The starting design is a 64-residue minibinder modelled against a restriction endonuclease from Bacteroidota.

Target: MTYRVSVSVLEKFRRFREGLTQWDTEEALLDAITGKFIGNDKTQIGGAFHKIIEKYNRDFVSGELFTDGIYFSQDQAQVAVNYRNEHKKMIKEVPILKKYDAGKIIIQVSARADGVEGLCIRDAKTKFSPPSPTEYYNSYQWRFYLDMFQVPVFAYDLFEVVNYTGIYNNRLPGVTFAPYEPFECLAYDHLSDDVHQLVRDFAEFIQIKNYIHLLKQVA

Starting design: MKIEFEEGKYFTEEQIEKFIELAKEFQSGKIDYDDVEKELKKSSSDRAMVRAAFALANIKLYRQ

The predicted pose of the binder on its target:
Amino acid sequence: MTYRVSVSVLEKFRRFREGLTQWDTEEALLDAITGKFIGNDKTQIGGAFHKIIEKYNRDFVSGELFTDGIYFSQDQAQVAVNYRNEHKKMIKEVPILKKYDAGKIIIQVSARADGVEGLCIRDAKTKFSPPSPTEYYNSYQWRFYLDMFQVPVFAYDLFEVVNYTGIYNNRLPGVTFAPYEPFECLAYDHLSDDVHQLVRDFAEFIQIKNYIHLLKQVA
Amino acid sequence: MKIEFEEGKYFTEEQIEKFIELAKEFQSGKIDYDDVEKELKKSSSDRAMVRAAFALANIKLYRQ
């Protein structure tokens, strides 16, 4: 039996098992597994900014760019446009699937890379506080991408959302998007073993808890 | 390595080799990504699938 699980869910499992925060609970993991994610204003803003990177829209109306319920000022949108222009050779929105043998079951891990540029997987992220390199380095997200694509470098392209106080009339008054130098995560010996072990641990958890019925079965 | 986009659907080595020549032109700067997208649209396969095949061809070419 083969079951499909996203990289996001596997990273949620890692966080849950490590007990990183009070919000990394079993319930939060089950919500991710079942697709019961409820976004907030920050996830909306991040998604909207990312859409400018992906599909650059030139339709400014009265000096604003509207997408996903957010009006970006020209200065705000220009940050995403600059990133797109700096990465003209980046192949965007690349799906990938990989089967991992977890013993009694096979886990087909699914992901969609923001960008593939040369031998680097790039992921653009908005952050509403100064980013912490340790937080990103400890994530398994980049490890899965490196294992799935068989490339040596993953880069987080981080954009701090500065002066955020809320969404007002679908706008972000006073907000600037501050780009950081890329945070690179490199392949290492045993990377594939680490990724595979997390998948086996997840499969064991699912089986012990009798949660297999929550997963999408692949024929 | 196989890339799977739907149940049981994979790109063959032949399909990847088809995109290698396009990737050579792209990497050299002879064509841009808009030119690549035009060539990818000629395929009857799903857009996401052919984009992934081209990405793999690009990676394979960089590795040699």

The binder's third helix lies across a largely nonpolar patch of the target. Its A52, F54, A55 and N58 cover the target's strand residues I91, V94 and P95, while I59 and Y62 reach the area around V116 and L119. From the binder's first helix, F26 and Q27 meet the target's loop residue K89, and from the second, Y33 touches I91. All structures and binding effects here are computed, not measured.

## Mutant 1

Q: Is the binder predicted to attach better after A48F/R51H/R63L?

A: No, less well. All three sit in helix 3. F48 extends alanine's faint contact with the target's P95 and reaches R112, but H51 loses arginine's hydrogen bond to the target's E93 backbone. L63 trades bonds to the target's F149 and Q150 backbones for contact with L119. No single substitution can be blamed, and the starting design stays.

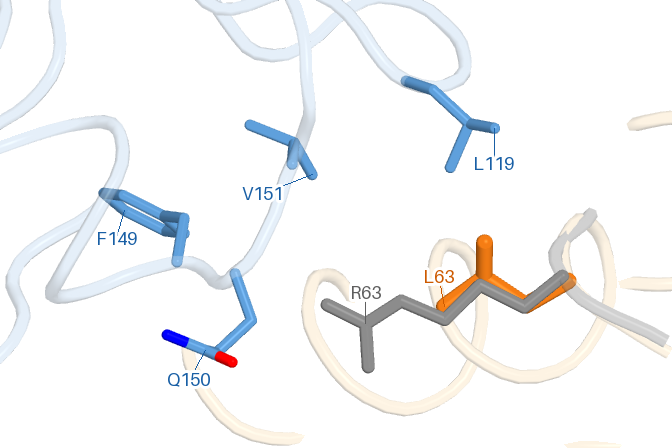
R63L beside the target's L119, F149 and Q150, with the old side chain gray, the new one orange and target residues blue. The close-ups each come from a single predicted structure, whose polar contacts are dashed; the text follows the consensus of the predictions, so the two can differ.

## Mutant 2

Q: Would M1G/F5V be expected to mature affinity?

A: No, predicted affinity stays about flat. Neither loop residue at position 1 holds the target, and V5 only grazes the target's L97, where F5 rested on P95. That ring contact appears dispensable, but neither substitution is kept.

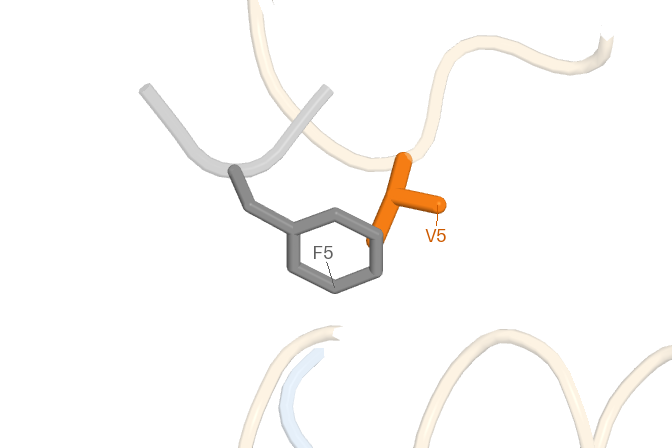
F5V, with the old binder overlaid on the new pose and no target residue close enough to draw.

## Mutant 3

Q: Would K9N/D32T be worth keeping for binding purposes?

A: Yes, predicted binding improves. Both loop positions lose a charge, and neither holds the target before or after. Elsewhere, the binder's F26 and R51 lose hydrogen bonds, so the contacts do not explain the gain. This becomes the best design so far.

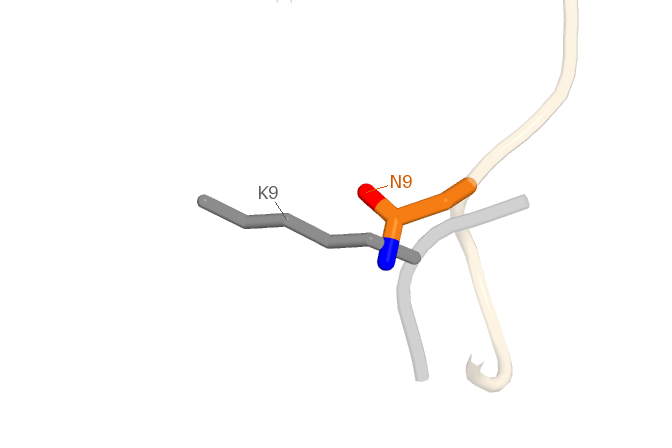
K9N, with no target residue close enough to draw.

## Mutant 4

Q: Is predicted binding lost with F26Y/L56A/R63M?

A: Yes, it declines. Y26 still lies against the target's K89 and adds a hydrogen bond to its backbone, but the binder's Q27 loses a bond to that lysine. In helix 3, A56 gives up a faint touch on the target's F149, and M63 exchanges the Q150 backbone bond for contact with L119 and V151. The new contacts apparently fail to offset the combined cost.

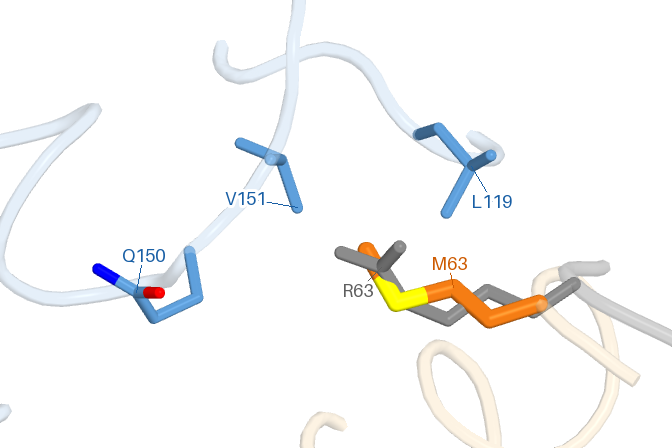
R63M near the target's L119, Q150 and V151.

## Mutant 5

Q: Does the modelled binder attach better after F26T/R51Q?

A: No, far less well, and it has no reliable pose. F26 had leaned on the target's K89, while R51 only brushed I91, K92 and E93. Losing the large ring may matter, but the new contacts are too uncertain to interpret.

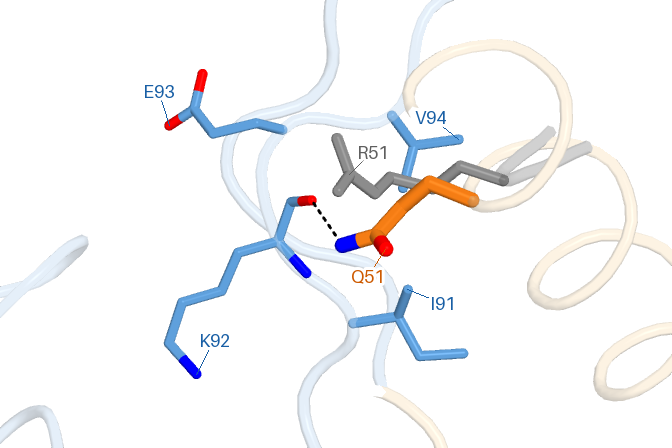
R51Q with the target's I91, K92, E93 and V94.

## Mutant 6

Q: Would A48D count as an affinity-maturing substitution?

A: Yes, it is predicted to mature affinity. In helix 3, D48 keeps alanine's contact with the target's P95 and adds a salt bridge to R112. Pairing opposite charges probably explains the gain, even though the binder's positive R51 now also lies near R112. A48D joins K9N/D32T in the best design so far.

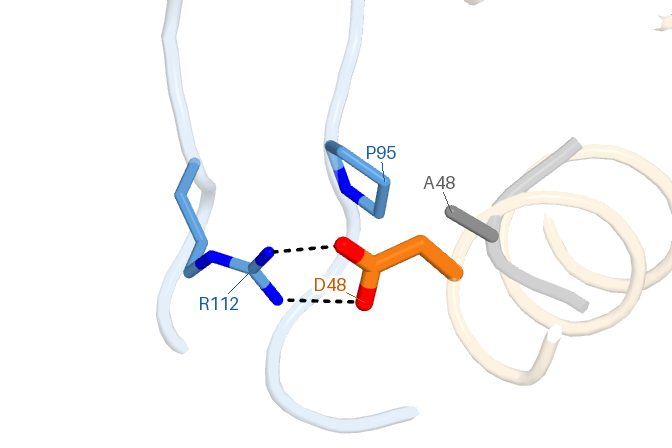
A48D beside the target's P95 and R112.

## Mutant 7

Q: If E7L/N58V were adopted, would binding benefit?

A: No, predicted binding declines sharply. Loop residue L7 loses glutamate's faint contact with the target's V218 and A219, while V58 touches I91 as asparagine did. The binder's R51 gains contacts, but its E6 loses a salt bridge to the target's R4, and Q27 a bond to the K89 backbone. Valine's poor fit to helices may contribute, though the contacts leave the size of the drop unexplained.

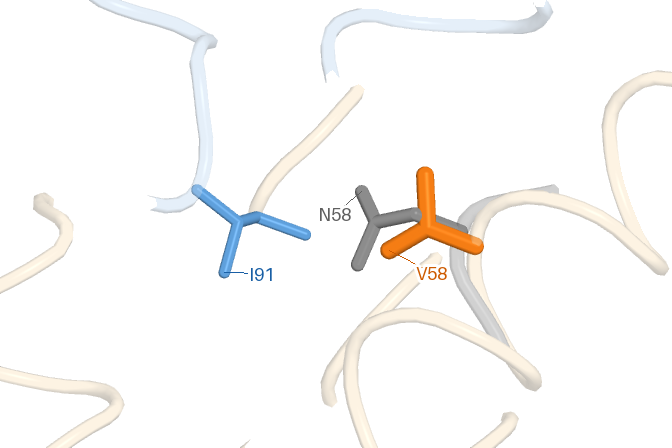
N58V beside the target's I91.

## Mutant 8

Q: Does F54Y/R63Y cost any predicted binding?

A: Yes, binding declines. In helix 3, Y54 keeps the contact with the target's I91, and Y63 preserves the Q150 backbone bond while reaching L119. The binder's Q27 loses its bond to the K89 backbone. A hydroxyl may be unwelcome near nonpolar I91, but it is not tested alone.

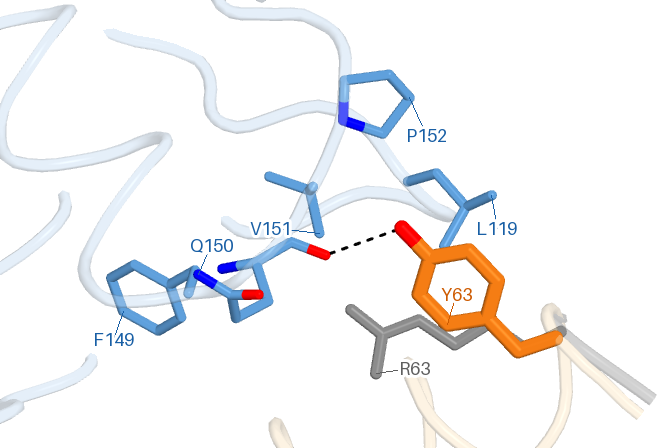
R63Y among the target's L119, F149, Q150 and V151.

## Mutant 9

Q: Is attachment predicted to be better after I59V?

A: No, it is weaker. I59 in helix 3 spans the target's V116 and V151, whereas valine, one carbon shorter, reaches only V151. The binder's L56 gains contact with F149, and E6 loses its bridge to the target's R4. This nonpolar spot seems to need isoleucine's full reach.

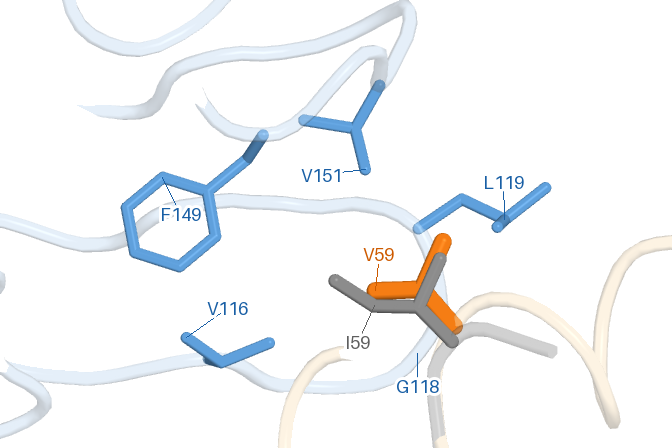
I59V near the target's V116, L119 and V151.

## Mutant 10

Q: Would E6D/I59Q be considered affinity-maturing?

A: No, it erodes predicted affinity. Loop residue D6 retains the salt bridge to the target's R4. Q59 touches the target's V116 and L119 but leaves V151. Placing a polar amide among these hydrocarbon side chains is a plausible cost, although E6D may contribute.

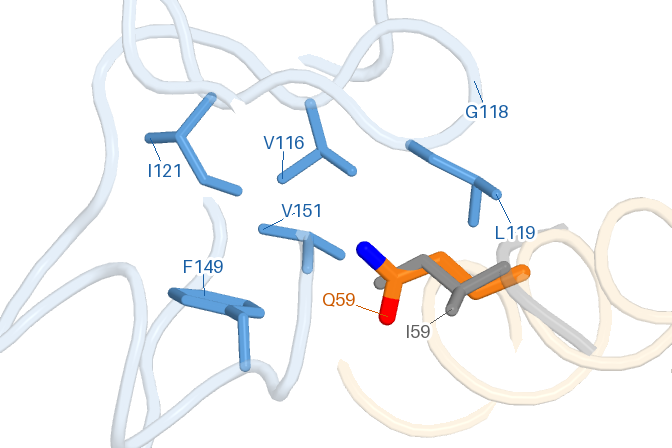
I59Q near the target's V116, L119 and V151.

## Mutant 11

Q: Is E7R/D48H worth adopting for binding?

A: No, predicted binding declines with it. R7 loses the glancing contact with the target's V218 and A219. H48 stays against P95 but, lacking a negative charge, gives up the salt bridge to R112. That loss is the likelier cause, given the gain from A48D alone.

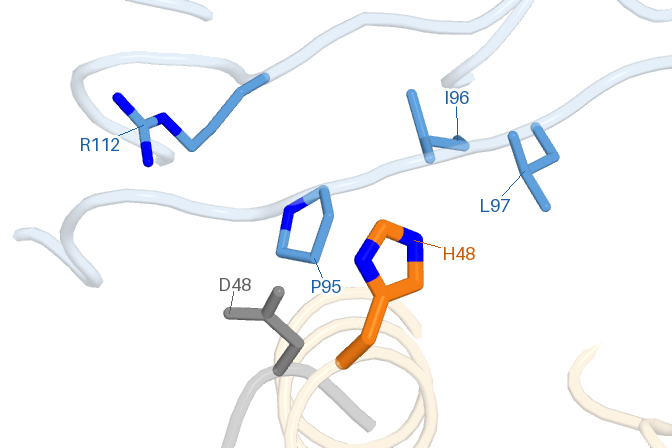
D48H beside the target's P95 and R112.

## Mutant 12

Q: Is binding lost in the model with E7D/Q27M/Y62F?

A: Yes, it declines. D7 no longer brushes the end of the target chain, and F62 covers the target's G118 and L119 as tyrosine did. M27 keeps its own backbone bond to the target's K89 and lies against it, but cannot make glutamine's side-chain hydrogen bond. That may matter, though the three effects cannot be separated.

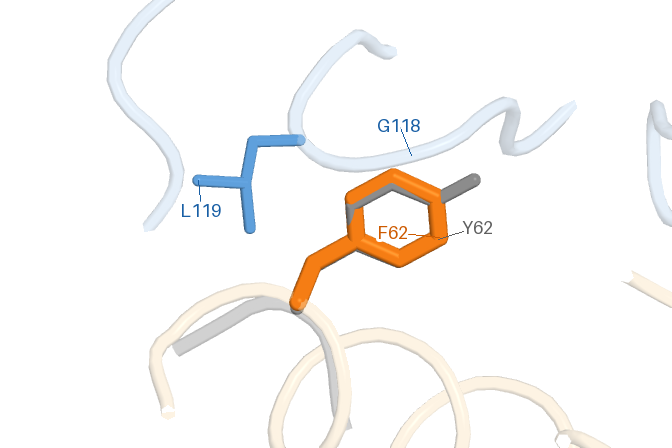
Y62F beside the target's G118 and L119.

## Mutant 13

Q: Is the binder expected to attach better after F26E/Y33V/R63V?

A: No, far less well. E26 replaces ring contact with a salt bridge and a backbone hydrogen bond to the target's K89. V33 shifts from the target's I91 to K89, and V63 swaps the Q150 bond for contact with L119. The binder's Q27 loses both bonds to K89, and E6 its salt bridge. Removing two aromatic rings may loosen this side of the interface.

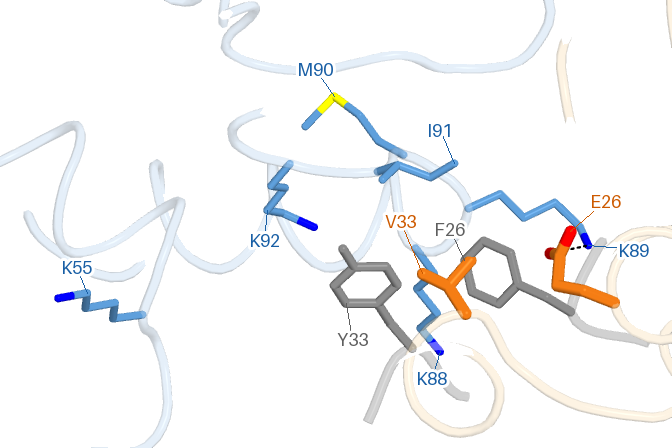
F26E/Y33V around the target's K89, M90 and I91.

## Mutant 14

Q: Would F26E alone mature affinity?

A: No, it severely erodes predicted affinity. E26 again forms both polar links to the target's K89, while the binder's Q27 loses its side-chain bond and E6 its salt bridge. This substitution is thus enough for a large loss. An exposed salt bridge seems a poor replacement for a ring that lies against the lysine and may also support the binder's fold.

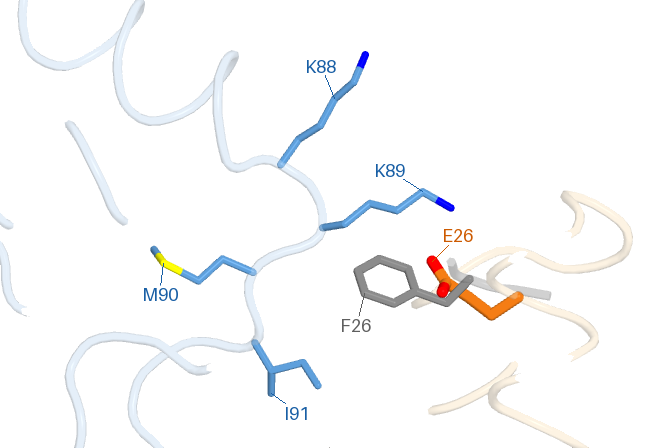
F26E beside the target's K88, K89 and I91.

## Mutant 15

Q: Would R63L alone be worth keeping?

A: Not especially; predicted binding barely changes. At the end of helix 3, leucine trades the bond to the target's Q150 backbone for nonpolar contact with L119, apparently an even exchange. It is not adopted here, and the result suggests that the loss in mutant 1 involved A48F or R51H.

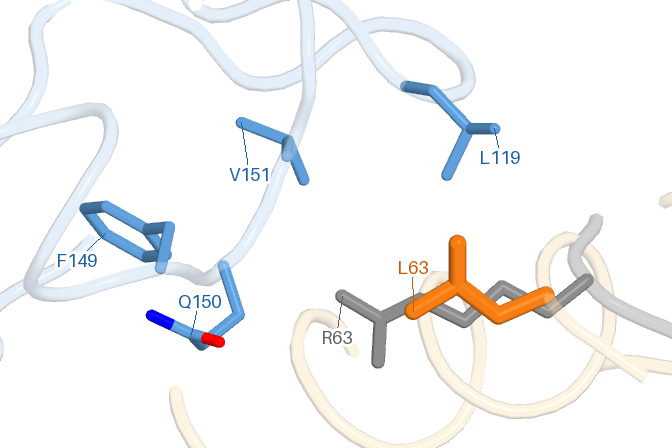
R63L beside the target's L119 and Q150.

## Mutant 16

Q: Is predicted binding lost with R51T/A52L/R63L?

A: No, it is gained. T51 removes a positive charge near the target's R112 and rests on V94. L52 reaches the target's I96, where alanine touched P95, and L63 again meets L119. The binder's E6 bridge and Q27 side-chain bond disappear, so neither seems essential. With R63L about neutral alone, reduced repulsion and a closer nonpolar fit at 51 and 52 plausibly supply the gain. All three enter the best design so far.

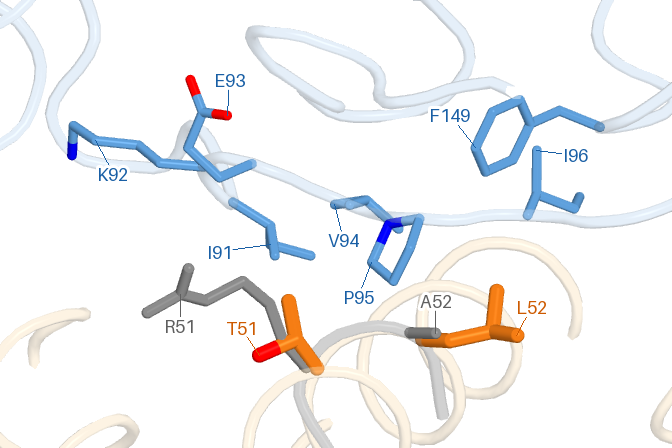
R51T/A52L along the target's V94, P95 and I96.

## Mutant 17

Q: Does the binder attach better in the model after G8Q?

A: No, far less well, and its pose shifts. Neither residue at this loop position holds the target, so direct contacts do not explain the loss. Glycine may permit a backbone turn that glutamine resists. G8 stays.

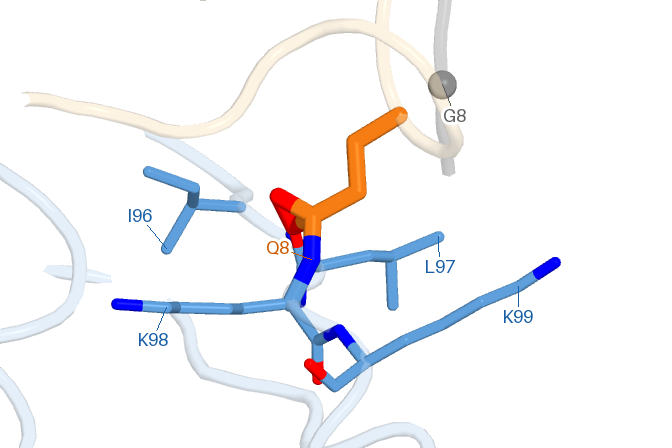
G8Q near the target's I96, L97, K98 and K99, with the old binder overlaid on the new pose.

## What this target wants

The best design overall is mutant 16, which carries K9N/D32T/A48D/R51T/A52L/R63L. It is predicted to bind far better than the starting design, with a confidently modelled interface.

Final design: MKIEFEEGNYFTEEQIEKFIELAKEFQSGKITYDDVEKELKKSSSDRDMVTLAFALANIKLYLQ

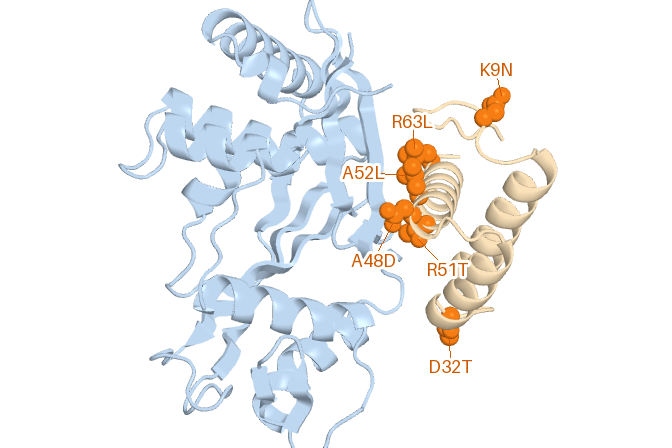
The final complex, with the target pale blue, the binder pale orange and side chains that differ from the start as orange spheres.

The predictions favor a mostly nonpolar face on binder helix 3, with aspartate at 48 to pair with the target's R112. T51 and L52 work as a set against the target's V94 and I96, and isoleucine at 59 spans V116 and V151. The binder's Y33, F54, A55 and N58 surround the target's I91, and Y62 covers G118 and L119, though none of these is tested alone. Position 63 accepts leucine or arginine.

At the edges, the predictions favor phenylalanine at 26 against the target's K89, with Q27 beside it. They also favor keeping G8 in the loop where the binder's E6 meets the target's L97 to K99, and retaining N9/T32, whose benefit is unexplained. They argue against replacing the ring at 26 with an acid, shortening 59 or making it polar, and placing a positive charge near the target's R112.